# Side-chain chemistry at a minibinder interface with peptide deformylase

This site on bacterial peptide deformylase mixes exposed hydrophobic side chains with charged residues and loops rich in polar backbone groups. A binder has to cover that uneven surface while compensating for the water it displaces. The binder here was a 72-residue helical minibinder. All structures and binding effects were computed from predicted complexes, and none was measured.

Target sequence: MAKLALETGKSNKILRTESRTVNDFSDPDLRKLIAEMEETLRLTENAAGLAAPQVGKNLRLFVIIPELPAKGARLPDGQESVPGKKAPTVFINAEIVKKSQKELRLDEGCLSLPGLFGIVKRAKWVKVQAQDEFGKKFKLKAEGFLSQLIQHEIDHLNGKLYVDRAEKMFKIEDDEIKEL

Starting binder: NPDDESPLGAKARHLIKVADLALAVGTRRFLEAARRSLQRFIEKQGSRASPGTLEAVRRSLARVEAALRALQ

In silico complex, binder last:
Amino acid sequence: MAKLALETGKSNKILRTESRTVNDFSDPDLRKLIAEMEETLRLTENAAGLAAPQVGKNLRLFVIIPELPAKGARLPDGQESVPGKKAPTVFINAEIVKKSQKELRLDEGCLSLPGLFGIVKRAKWVKVQAQDEFGKKFKLKAEGFLSQLIQHEIDHLNGKLYVDRAEKMFKIEDDEIKEL
Amino acid sequence: NPDDESPLGAKARHLIKVADLALAVGTRRFLEAARRSLQRFIEKQGSRASPGTLEAVRRSLARVEAALRALQ
């Protein structure tokens, strides 16, 4: 299964277009796209999520790596990890239905903006409604890194990029690092 | 130094956060990717990074390497 090409650039028309709702969960092209997106994510270093606009499809679909904990437990810093309930990996028609007032200042990068990283504010937790790959509805309270990731991926579905809200931006060019 | 506000400090903190994700995921693929990124920072930027920043990156690399050994 081949790695999909990525849409790139902060002014890319596809990345800036609001994605459409998925209504046909029996469509074999949807199943194929999900599988290709999951494989692309698996083959990409240091990536935890991938939204359909990033692969040229303006559909309200994103996928995340299968190893993330559902609770957003603090990432182990040499500590023993306690496995929790795993997060769903496929999110279709996802929307945030509630979010914390409290925000955290967090580091972000994006596969569609290579060589950039920045500091953004994200809600500490979110409550999400979505459908799985079969159209089955589910709800999820996401905290920690999972909360950050879901907010990032939903922005993609709305034509938004993290640079739109970043407090600080940095660029890497020819091994030089510059603040923008 | 975690409070290093230079571009190199910001890059180091980003890479350390990616490494923390790799440690939480715990698979060889994620750990090896984090190791490569941390090693590249030390190789390419180590002479320019503050001593505190470089020490933080080296500490993160040591944790990733220990996790890789545990997978063998």

Each mutant was made from the best design so far, called the template, and compared with it. All changes were in the binder.

## The middle and end of helix 1

Val18→Ser replaced a helix 1 side chain that rested against target Asn46. The change was predicted to stabilize the complex, and the mutant became the template. Ser18 held no steady contact, while binder Leu21 gained packing on target Ala48 and binder Phe30 lost target Ile65. A smaller residue may have let the helix settle differently against the loop.

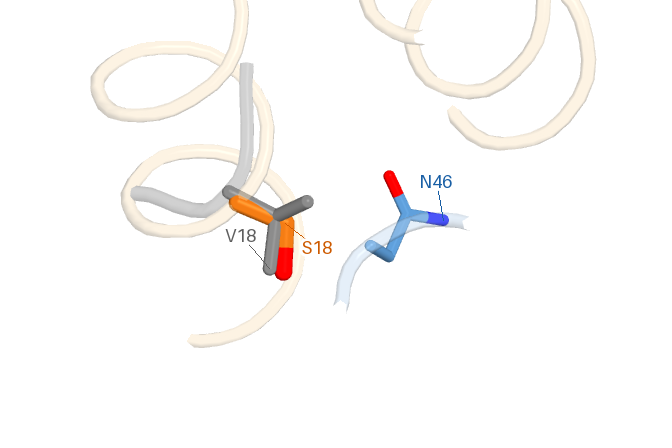
Val18→Ser beside target Asn46, with the old side chain in gray, the new one in orange and the target in blue. In every panel, a dashed line is a polar contact in that particular model; the description keeps to bonds found in a majority of the models.

Ala24→Ser added a hydroxyl near the end of helix 1, where alanine had no regular partner. This mutant underperformed the template in predicted binding and was dropped. Ser24 only grazed target Pro69. Binder Phe30 regained target Ile65, but binder Glu5, Lys17 and Leu21 lost their respective contacts with target Lys168, Gln148 and Ala48. A short polar group probably suited these largely nonpolar surroundings poorly.

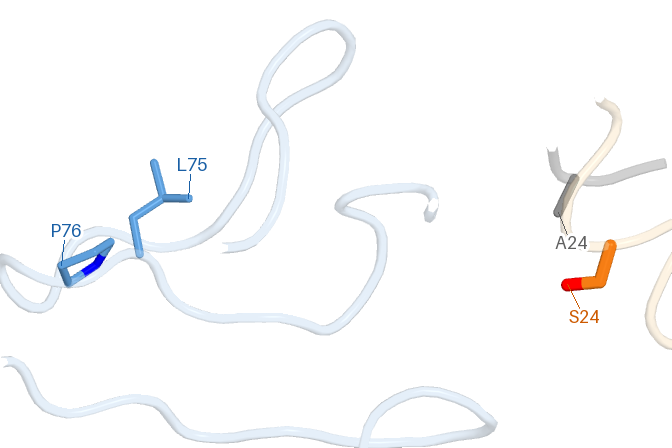
Ala24→Ser with target Leu75 and Pro76.

## Helix 2 and the target's acidic loops

Lys44→His exchanged a helix 2 lysine that lay against target Asp175. Predicted recognition of the target was about the same, and the template was kept. His44 had no lasting contact, and the binder shifted. Its residues 24 and 25 gained backbone hydrogen bonds to target Lys71, perhaps offsetting lost contacts with target Lys168, Gln148 and Ala48.

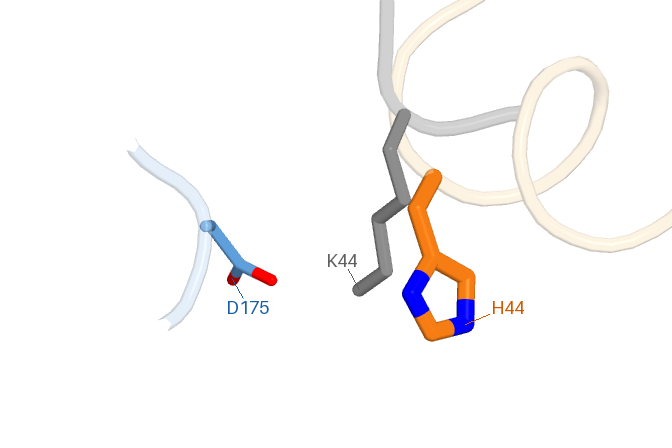
Lys44→His near target Asp175.

Gln45→His altered the next residue, which hydrogen-bonded to the backbone of target Asp175. Predicted affinity stayed about level, so glutamine remained. Histidine made the same bond, suggesting that either donor could serve.

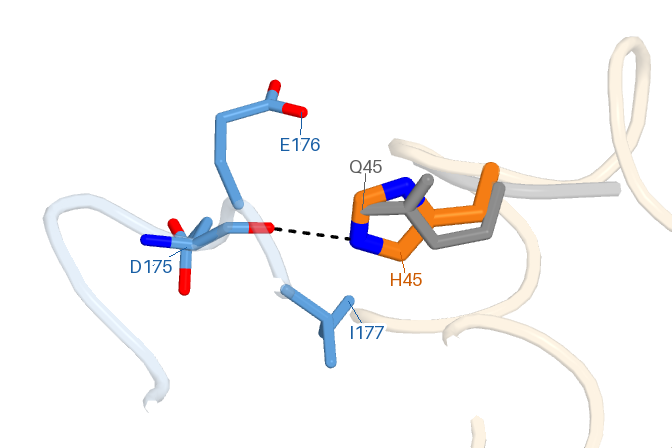
Gln45→His with target Asp175, Glu176 and Ile177.

Arg40→Tyr replaced a helix 2 arginine that formed a salt bridge with target Asp175. The change was computed to be inconsequential and was not retained. Tyr40 hydrogen-bonded to the same aspartate and packed against it, and binder Phe30 again met target Ile65. These contacts may have made up for the lost charge pair.

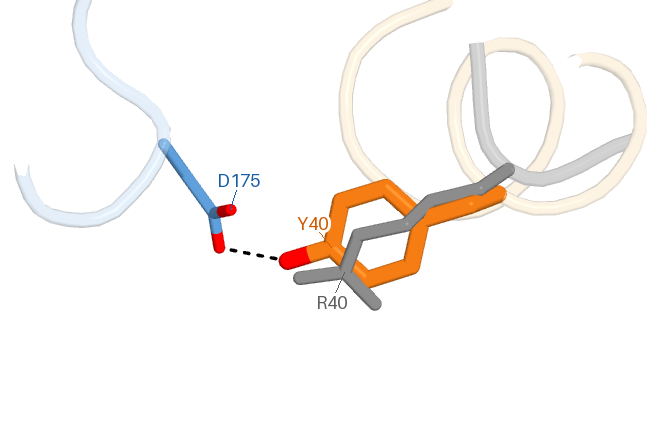
Arg40→Tyr beside target Asp175.

Ala33→Ser put a hydroxyl where helix 2 leaned on target Glu45. It left the predicted stability of the complex essentially unchanged, and alanine stayed. Ser33 kept the packing and added hydrogen bonds to target Glu45 and Asn46. Such bonds often gain little because they replace bonds to water, which may have been the case here.

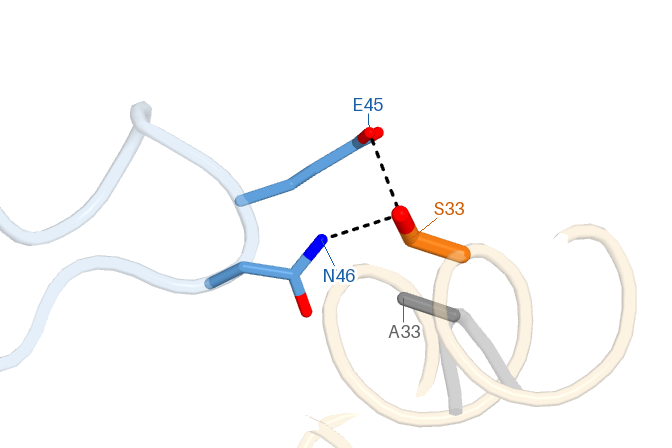
Ala33→Ser with target Glu45 and Asn46.

Ala33→Asp placed a carboxylate at that same contact with target Glu45. The mutant fell short of the template in modelled binding and was set aside. Asp33 packed against target Glu45 and Asn46 and hydrogen-bonded to the Asn46 backbone, but its charge lay close to that of Glu45. Since neutral serine was tolerated, repulsion was the likely cost.

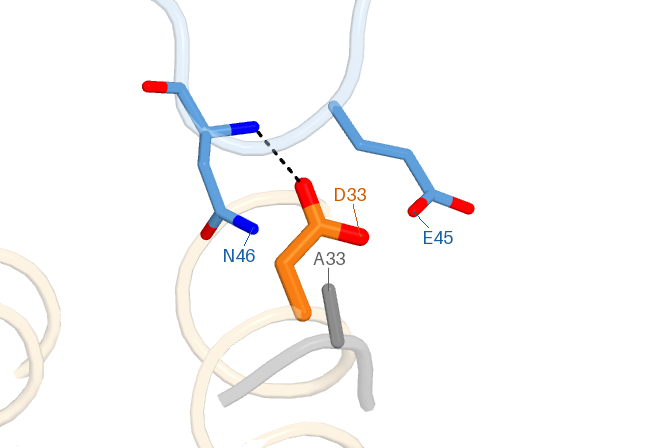
Ala33→Asp with target Glu45 and Asn46.

## Either side of the turn between the helices

Ala24→Met lengthened a helix 1 side chain that had no steady hold on the target. Predicted recognition was better, and methionine was carried forward. Met24 reached target Leu68 and Phe145. Together with the serine result, this suggested a hydrophobic patch that a long, flexible, nonpolar side chain could cover.

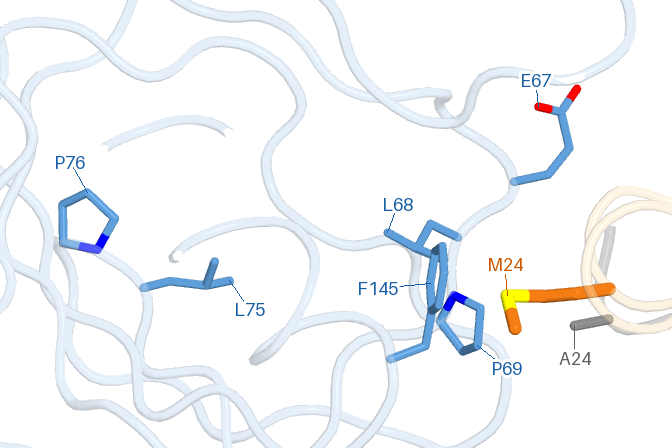
Ala24→Met among target Glu67, Leu68, Pro69, Leu75, Pro76 and Phe145.

Leu21→Tyr introduced an aromatic ring one helical turn earlier, where leucine touched target Phe145. Predicted affinity went down sharply, and the template stood. Tyr21 still touched Phe145 and added a hydrogen bond to target Gln148, while binder Met24 gained target Leu75. These contacts did not explain the loss, although a larger, more polar side chain may have been hard to accommodate.

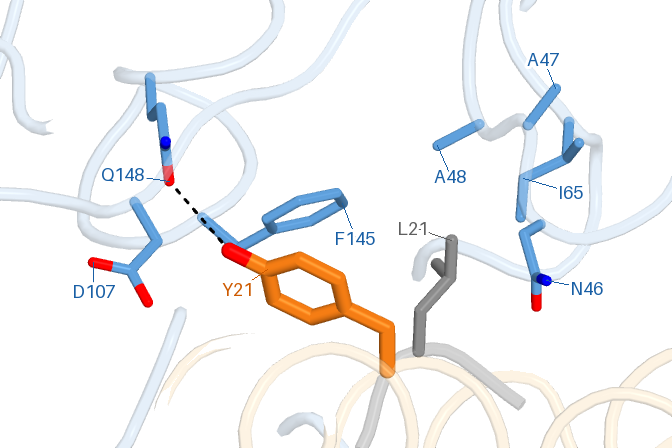
Leu21→Tyr with target residues including Ala48, Ile65, Phe145 and Gln148.

Phe30→Arg replaced a ring near the start of helix 2 that, in this template, lay against target Asn46. The computed verdict was beneficial, and the mutant became the template. Arg30 hydrogen-bonded to target Thr44 and to the backbones of target Leu41 and Ala47, and it packed along target Glu45. Its guanidinium group probably suited this loop by donating to several oxygens at once.

Elsewhere, binder Glu5 and Arg13 gained salt bridges with target Arg105 and Asp107, respectively. Binder Leu21 traded target Phe145 for Ala47, and binder Val25 lost target Ile65.

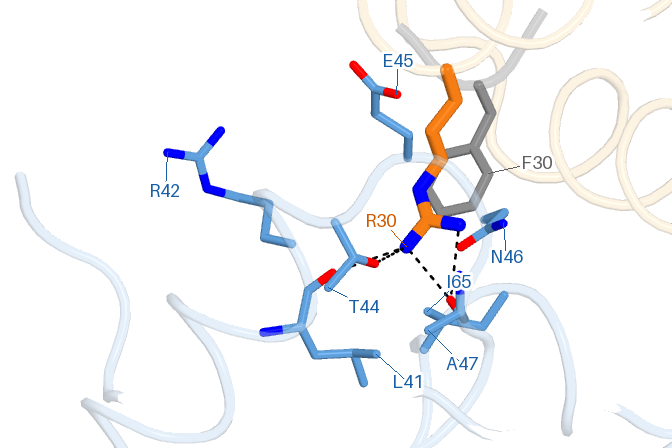
Phe30→Arg with target residues including Leu41, Thr44, Glu45, Asn46 and Ala47.

Arg30→Ser substituted a short polar residue for the arginine bonded to target Leu41, Thr44 and Ala47. It strongly destabilized the predicted complex and was rejected. Ser30 made no steady contact, and binder Val25 and Arg29 came away from target Glu67 and Leu43. Serine could donate a hydrogen bond but was presumably too short to reach the loop.

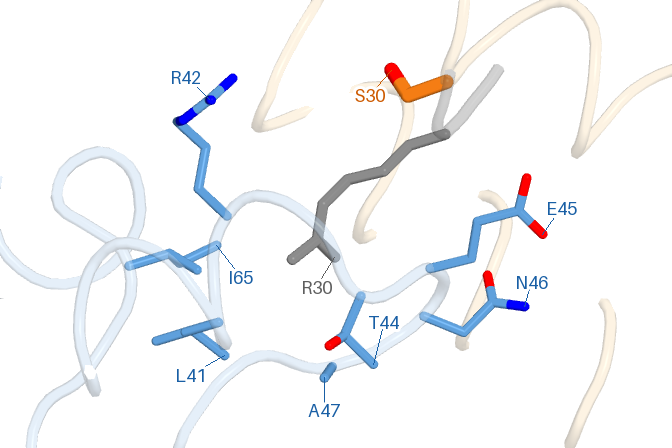
Arg30→Ser with target residues including Leu41, Thr44, Glu45 and Ala47.

Arg30→Ile put a branched hydrocarbon in place of the same loop-bound arginine. This mutant trailed the template by a wide margin in predicted binding, so arginine stayed. Ile30 found no consistent partner, binder Val25 and Arg29 lost the same contacts as before, and binder Ala33 left target Glu45. Hydrophobic bulk apparently could not replace arginine's reach and hydrogen bonds.

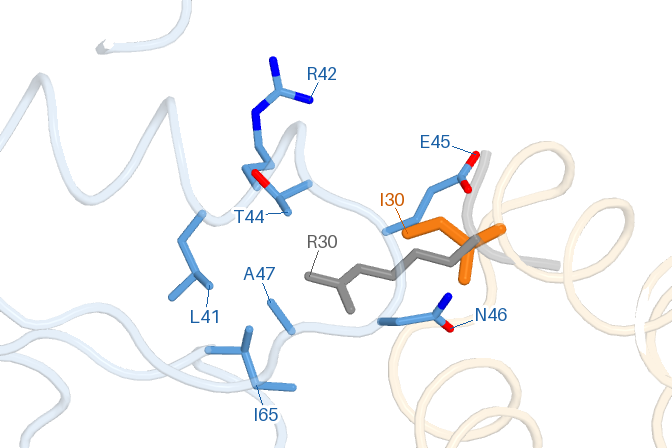
Arg30→Ile with target residues including Leu41, Thr44, Glu45 and Ala47.

## Along helix 1 and the N-terminal loop

Leu8→Gln changed a residue early in helix 1 that by then only brushed target Ile177. Modelled recognition improved, and glutamine joined the template. Gln8 touched Ile177 just as lightly, so the contacts offered no explanation. A polar side chain may simply have suited a mostly exposed position.

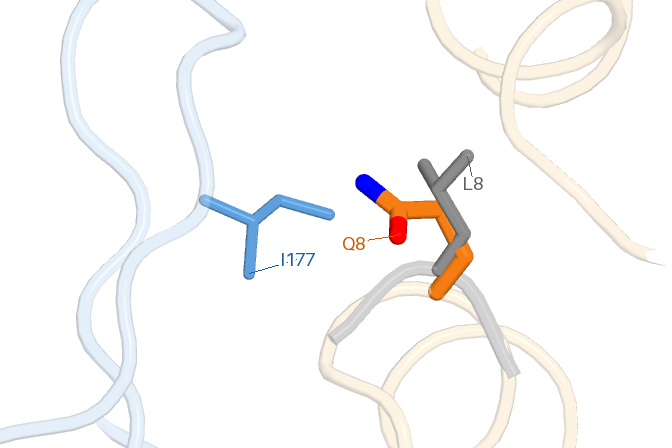
Leu8→Gln near target Ile177.

Ala10→Val enlarged a helix 1 residue seated against target Phe117 and Phe170. Predicted affinity hardly moved, and alanine was kept. Val10 held both rings and also reached target Ile119, as did binder Glu5. Alanine may already have supplied most of the useful packing.

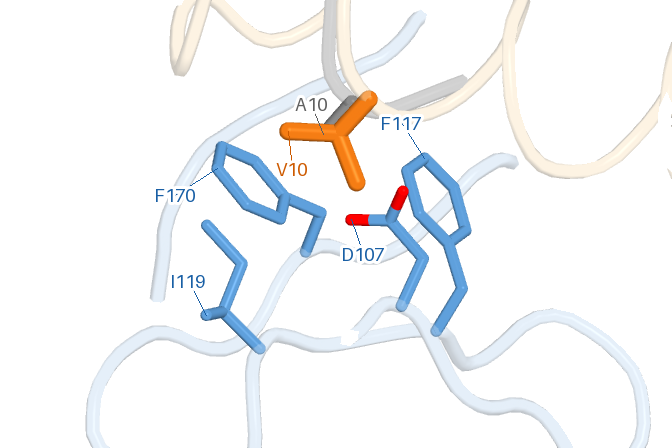
Ala10→Val with target Asp107, Phe117, Ile119 and Phe170.

Leu21→Thr shortened the leucine that now sat against target Ala48 and Ile65. The change was computed to be highly detrimental and was discarded. Thr21 only skimmed target Ala47, Ala48, Ile65 and Phe145, and binder Val25 moved from target Glu67 to Ile65. With tyrosine also disfavored, the position seemed to need a nonpolar side chain of about leucine's size.

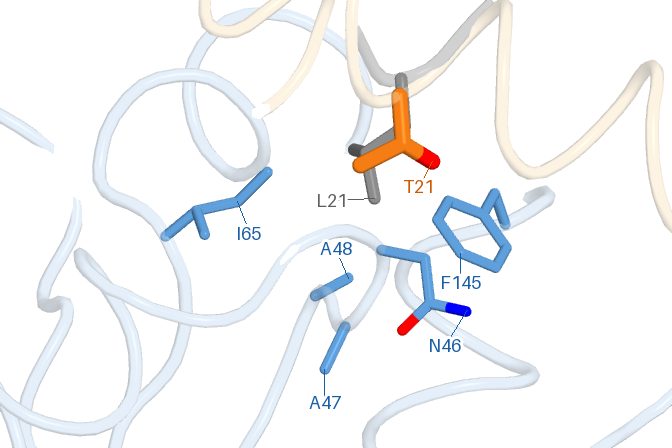
Leu21→Thr among target Asn46, Ala47, Ala48, Ile65 and Phe145.

Glu5→Asp removed one methylene from a loop residue that formed salt bridges with target Arg105 and Lys168. The predicted complex was about as stable as before, and glutamate remained. Asp5 kept both bridges, so charge probably mattered more than length.

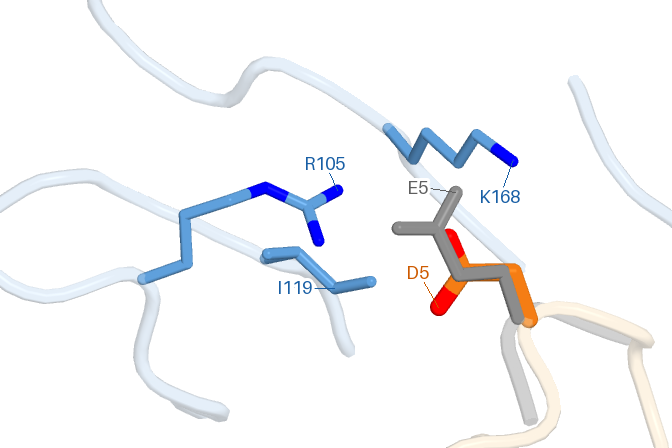
Glu5→Asp with target Arg105, Ile119 and Lys168.

## The interface as a whole

The best design carried Leu8→Gln, Val18→Ser, Ala24→Met and Phe30→Arg. It ranked far above the starting binder in predicted binding, and its interface was modelled with confidence.

Final binder: NPDDESPQGAKARHLIKSADLALMVGTRRRLEAARRSLQRFIEKQGSRASPGTLEAVRRSLARVEAALRALQ

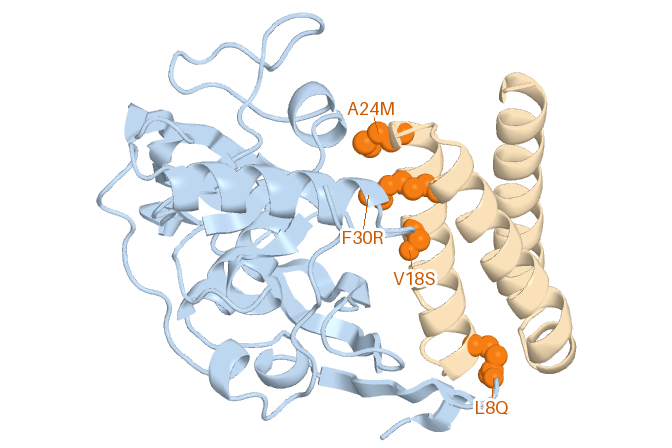
The final complex, with the target in pale blue, the binder in pale orange and the side chains that differ from the start as orange spheres.

The predictions favored arginine at binder position 30, bonding to the target's Leu41–Ala47 segment, and leucine at 21, fitted against target Ala48 and Ile65. Replacing either caused the largest predicted losses. They also favored a long nonpolar side chain at 24, beside target Leu68, along with serine over valine at 18 and glutamine over leucine at 8.

Binder Pro7, Ala10 and Lys11 covered the target's hydrophobic strand residues Phe117, Phe170 and Ile177. Charge pairs completed the interface, with an acid at binder position 5 and binder Arg13, Arg36, Arg40 and Arg48 facing target carboxylates. Positions 5, 10, 40 and 45 tolerated replacements that kept their partners, though without predicted gain.

The choices to avoid, by these predictions, were a negative charge at binder position 33 next to target Glu45, a short polar residue at 24, a bulkier or smaller hydroxyl-bearing residue at 21, and side chains at 30 unable to reach and hydrogen-bond to the target loop.